The target is a polyketide cyclase / dehydrase and lipid transport protein from Nocardiaceae.

Target sequence: MIRTVHAEMVFPFDPDQTWDFFFADQGQHLVNLSKQVAAVRDYHIRADGTPRYSMDLRIGPLTVSGTSDYTVFDRPRRTVNAVLSEPFGGVYEMRFEPVVLGTRVSTEWTVEATTHLGGLLLPMVAPLLARALRADLVTIARRACKESLCGP

Starting minibinder sequence: MSKAEELQALLAELMELMKKRNRLGEGKLIPVVIPMPVDPKFRINVIFYDSDDDDEPIVRFSGTEEEALKKGIAYLKKEIAEAEA

All structures described here, and all gains, losses and ties in binding, are computed estimates rather than measurements.

## Trial 1: P31M

With P31M, the modelled complex seems about as tightly bound as the starting design, which remains the template. In the binder's first strand, P31 rests against target C145, whereas the longer methionine reaches target P12 instead. Elsewhere, binder N22 gains a hydrogen bond to the backbone of target L149, and binder Y49 loses touch with target V138. These gains and losses may roughly cancel.

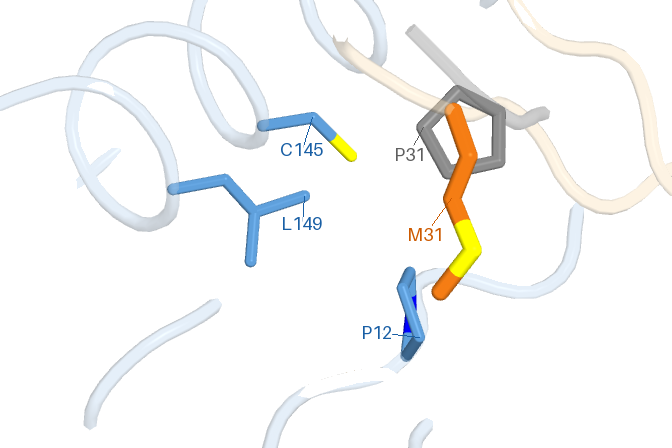
P31M with target P12, C145 and L149; in the close-ups, the old side chain is gray, the new one orange and target residues blue. Each close-up shows one of several predicted models, with close polar atoms joined by dashes; the discussion ignores those that don't recur across predictions.

## Trial 2: Y49G

Adding Y49G to the binder should make little difference to binding, and the template stays. Y49, in the second strand, lies against target V138 and R142, and glycine keeps neither contact. Binder K28 also loses target C150, binder I30 loses target C145, and binder D50 loses its backbone hydrogen bond to target R142. The contacts do not explain why so much loss is tolerated.

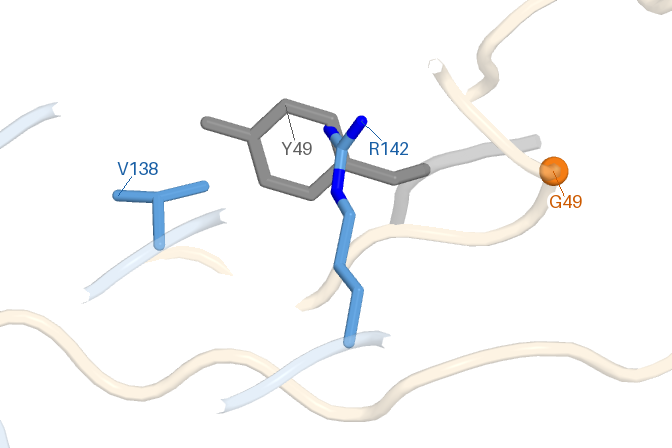
Y49G with target V138 and R142.

## Trial 3: S51V

Versus the template, S51V is predicted to bind about equally well and is not kept. Serine and valine at this binder loop position both lie against target K146. The hydrocarbon stretch of a lysine can accommodate a nonpolar neighbor, but the branched valine apparently offers no net advantage.

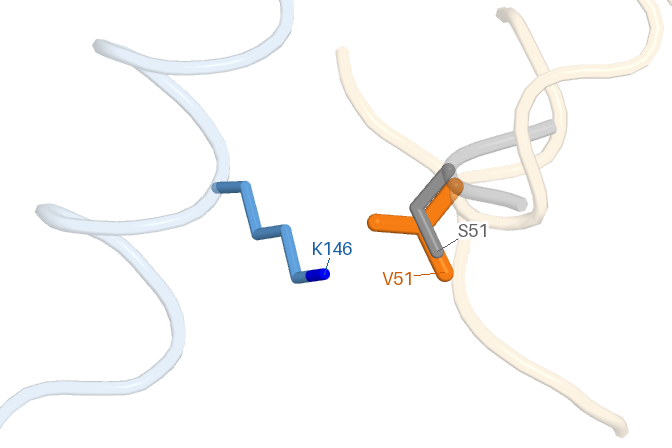
S51V with target K146.

## Trial 4: I30V

With I30V, the modelled complex seems more tightly bound, and this design becomes the template. Valine in the first strand touches the same target helix residues as isoleucine: R142, C145 and K146. Since the partners are unchanged, the gain may come from fit. Valine retains the branching that suits a strand but is one carbon smaller, which could let it settle more comfortably against the helix.

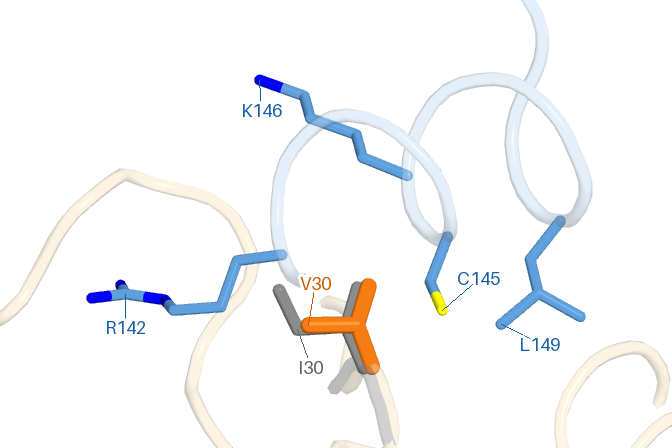
I30V with target R142, C145, K146 and L149.

## Trial 5: Q8R

Adding Q8R to the binder should leave binding about the same, so the edit is set aside. Q8, in the first helix, touches target V100 and forms a hydrogen bond to its backbone. Arginine loses the bond but stays against V100. The bond therefore appears dispensable, at least when another long, flexible, polar side chain maintains the contact.

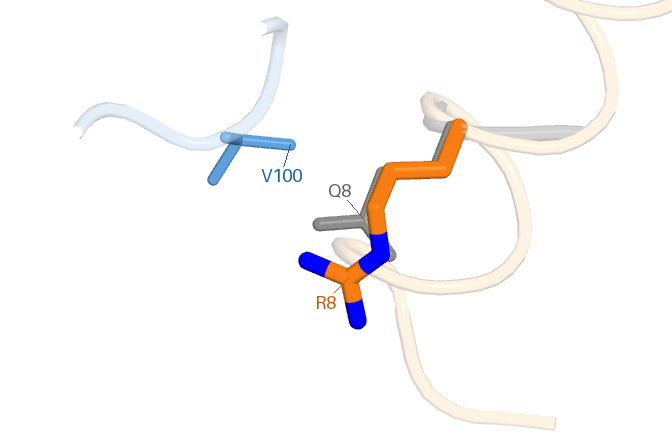
Q8R with target V100.

## Trial 6: D52E

Versus the template, D52E is predicted to bind about as well and is not carried forward. Both aspartate and glutamate in this binder loop form a salt bridge with target K146. The loop and the lysine are probably flexible enough to absorb the extra methylene while keeping the charges paired.

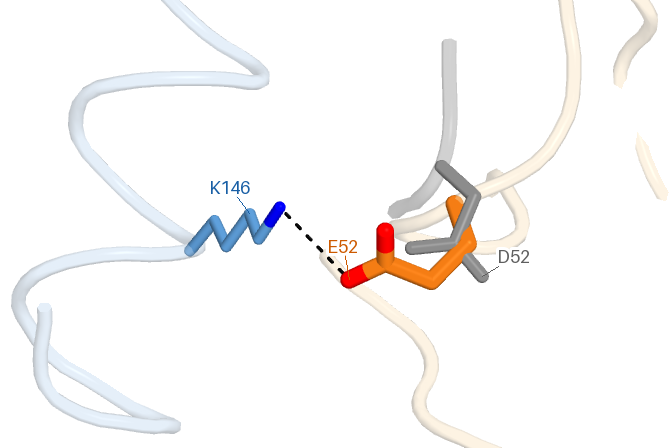
D52E with target K146.

## Trial 7: S51A

With S51A, the modelled complex seems more tightly bound, and the template now carries I30V+S51A. Alanine lies against target K146 just as serine does, so no new partner accounts for the gain. Removing the hydroxyl cannot be the whole explanation, because valine also lacks it and gives no predicted benefit. A side chain that is both nonpolar and very small may fit best beside the lysine.

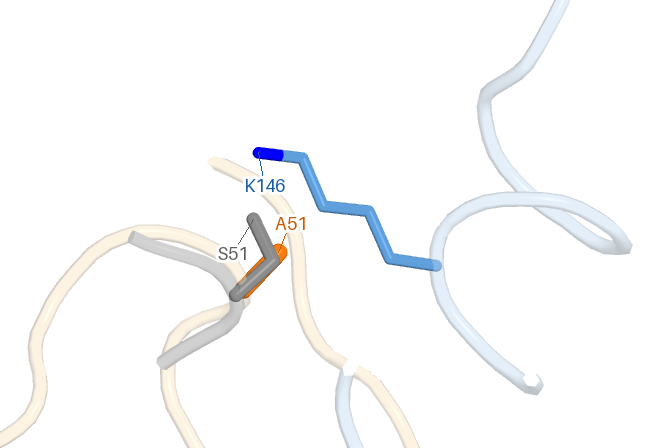
S51A with target K146.

## Trial 8: I44T

Adding I44T to the binder should weaken binding, and the edit is dropped. I44, in the second strand, only grazes target L101, and threonine makes no lasting contact with the target. The smaller, more polar residue may leave this hydrophobic spot less well filled. Because the original contact is marginal, the cost could also arise within the binder's own fold.

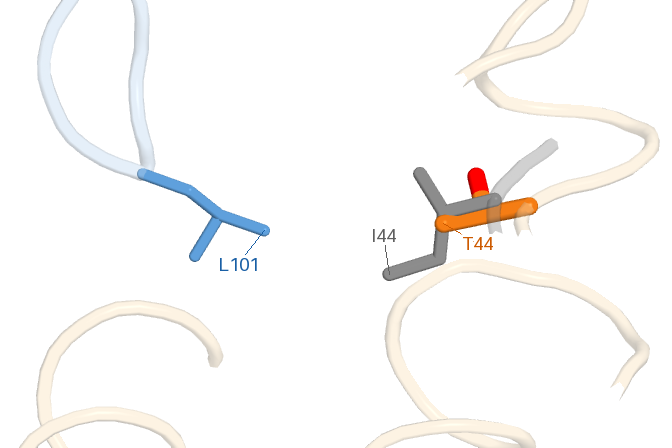
I44T with target L101.

## Trial 9: V30I

Versus the template, V30I is predicted to bind much worse, so valine stays. The edit restores the original isoleucine with A51 now present, and both residues again touch target R142, C145 and K146. The result agrees with trial 4 and suggests that room against this helix is limited, although the contacts alone do not account for so large a penalty.

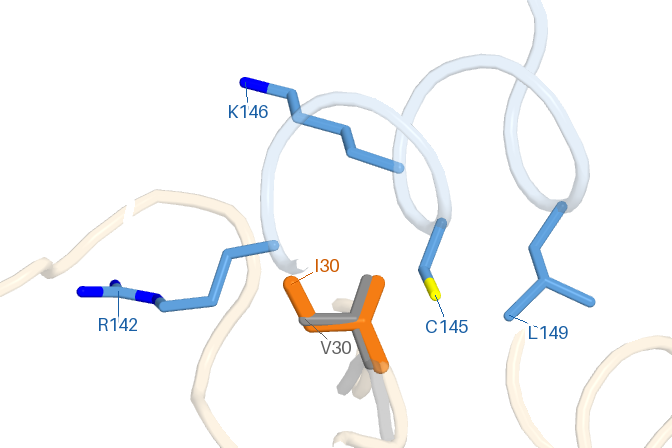
V30I with target R142, C145, K146 and L149.

## Trial 10: L11M

With L11M, the modelled complex seems just about as tightly bound, and the template is unchanged. L11, in the first helix, sits against target P12 and L101. Methionine keeps P12 and loses L101, while binder M15 gains a contact with P12. A flexible hydrophobic residue of similar size seems able to redistribute the packing at little cost.

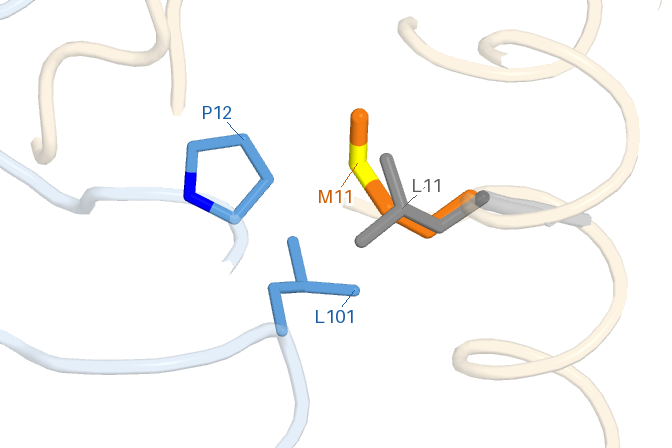
L11M with target P12 and L101.

## Trial 11: D52A

Adding D52A to the binder should make binding weaker, and aspartate is retained. Alanine gives up the salt bridge with target K146 and instead makes a backbone hydrogen bond to target R142, which apparently does not compensate. Together with the neutral result for glutamate, this suggests that negative charge matters more here than exact side-chain length.

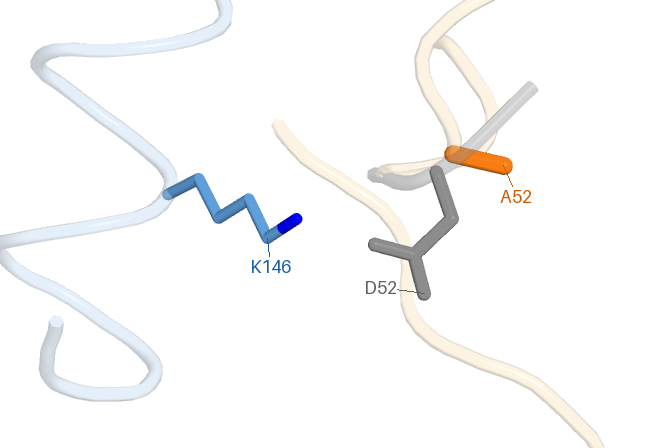
D52A with target K146.

## Trial 12: A4D

Versus the template, A4D is predicted to bind about equally well and is not adopted. Near the start of the first helix, alanine and aspartate both touch target V100. A charge is a poor partner for valine, so its tolerance suggests an exposed position where the carboxylate can stay in water.

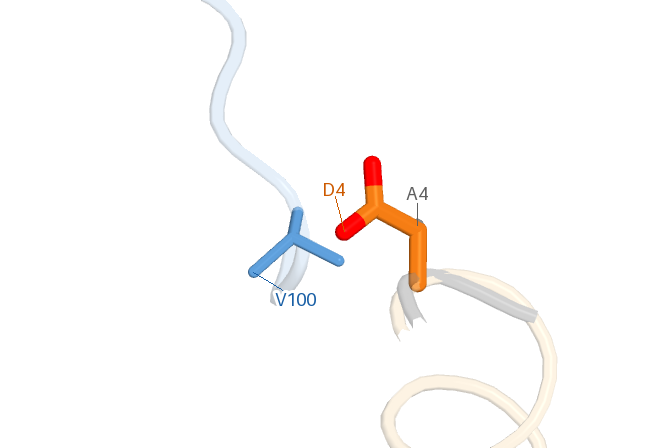
A4D with target V100.

## Trial 13: P35F

With P35F, the modelled complex seems more loosely bound, so proline stays. P35, in the binder's first strand, fits against E8, M9 and V10 of a target strand, while phenylalanine touches only V10. Binder M15 gains a contact with target P12 and binder D54 with target R142, but these appear insufficient. The compact proline ring probably follows the target strand more closely than a projecting aromatic ring can.

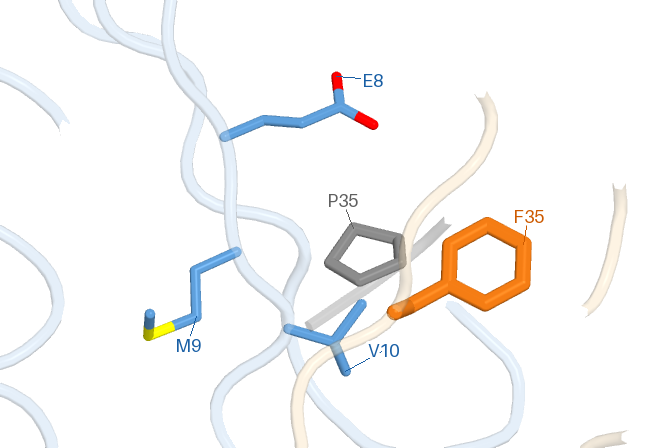
P35F with target E8, M9 and V10.

## Trial 14: I47D

Adding I47D to the binder should make binding tighter, and the template becomes I30V+S51A+I47D. Neither isoleucine nor aspartate at this second-strand position makes persistent contact with the target, but the following binder loop changes its interactions. A backbone hydrogen bond to target R142 passes from binder D50 to A51, and binder D54 now touches R142 and forms a hydrogen bond with target T139. The benefit is therefore probably indirect, perhaps through a better-seated loop. Added negative charge may also suit a target helix bearing R142 and K146.

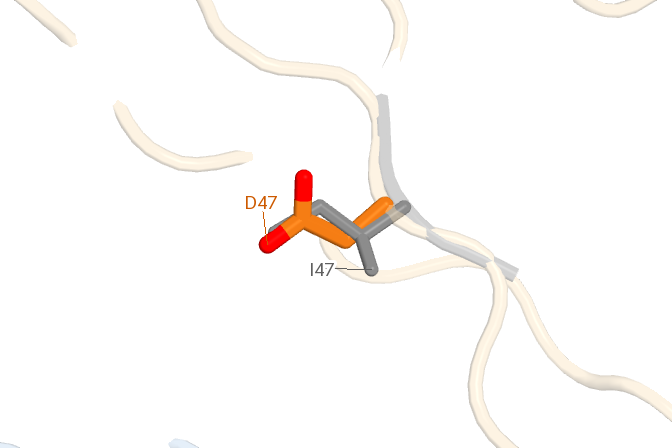
I47D, with no target residue close enough to be drawn.

## Trial 15: Q8F

Versus the template, Q8F is predicted to bind much worse and is discarded. Glutamine lies against target V100 and bonds to its backbone, whereas phenylalanine loses the hydrogen bond and only brushes the residue. Arginine also loses that bond, on an earlier template, without a predicted penalty. The likelier cause is thus a rigid, bulky ring that cannot settle against this target loop.

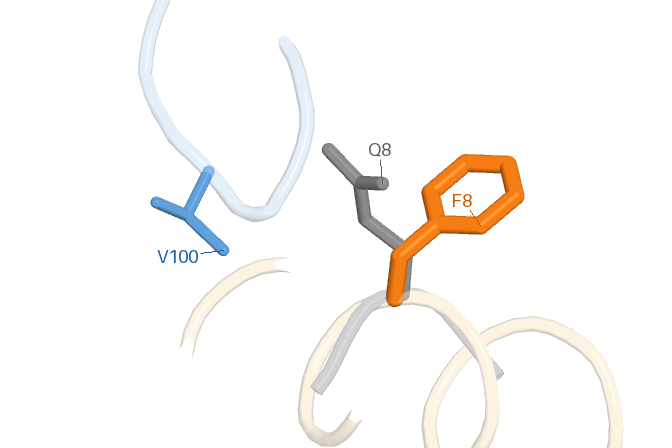
Q8F with target V100.

## Trial 16: L11Y

With L11Y, the complex is predicted to be much more loosely bound, and leucine is retained. L11 nestles against target P12 and L101, but the tyrosine variant yields no reliable binding arrangement, so its contacts cannot be described. Since methionine is tolerated, tyrosine may be too bulky, rigid or polar for this hydrophobic patch.

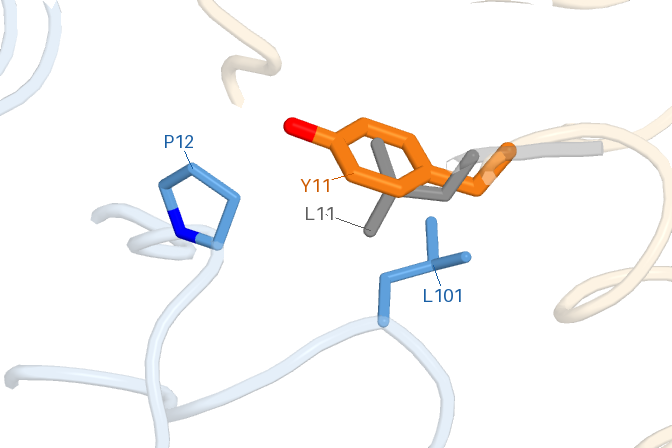
L11Y with target P12 and L101.

## Resulting design

The best design carries I30V+I47D+S51A. It is predicted to bind far better than the starting design, and its interface is modelled with confidence.

Final sequence: MSKAEELQALLAELMELMKKRNRLGEGKLVPVVIPMPVDPKFRINVDFYDADDDDEPIVRFSGTEEEALKKGIAYLKKEIAEAEA

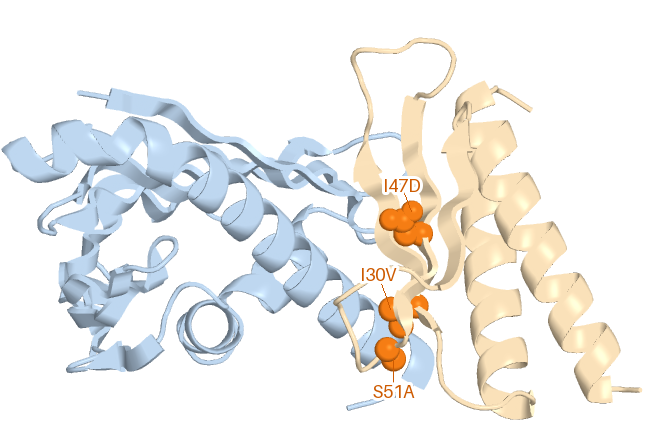
The whole final complex, with the target pale blue, the binder pale orange and side chains that differ from the start shown as orange spheres.

## What the target favors

At the target helix bearing R142, C145 and K146, the predictions favor small nonpolar side chains with acidic residues nearby. Valine is preferred to isoleucine at binder position 30, and alanine to serine or valine at 51. Binder position 52 calls for aspartate or glutamate to pair with target K146. In the final model, binder D54 also forms salt bridges with target K35 and R142, and aspartate at binder position 47 appears to help indirectly.

Along the target strand, binder V33 makes a backbone hydrogen bond with target V10 and binder V32 touches target M9 and A141, though neither position is varied here. Compact proline is favored over phenylalanine at binder position 35.

At the target loops holding P12, V100 and L101, the predictions favor leucine or methionine at binder position 11, a flexible polar residue such as glutamine or arginine at 8, and isoleucine over threonine at 44. Binder positions 4, 31 and 49 tolerate the edits tried. The changes to avoid are aromatic rings at binder positions 8, 11 and 35, extra bulk at 30, added polarity at 44 and loss of the negative charge at 52.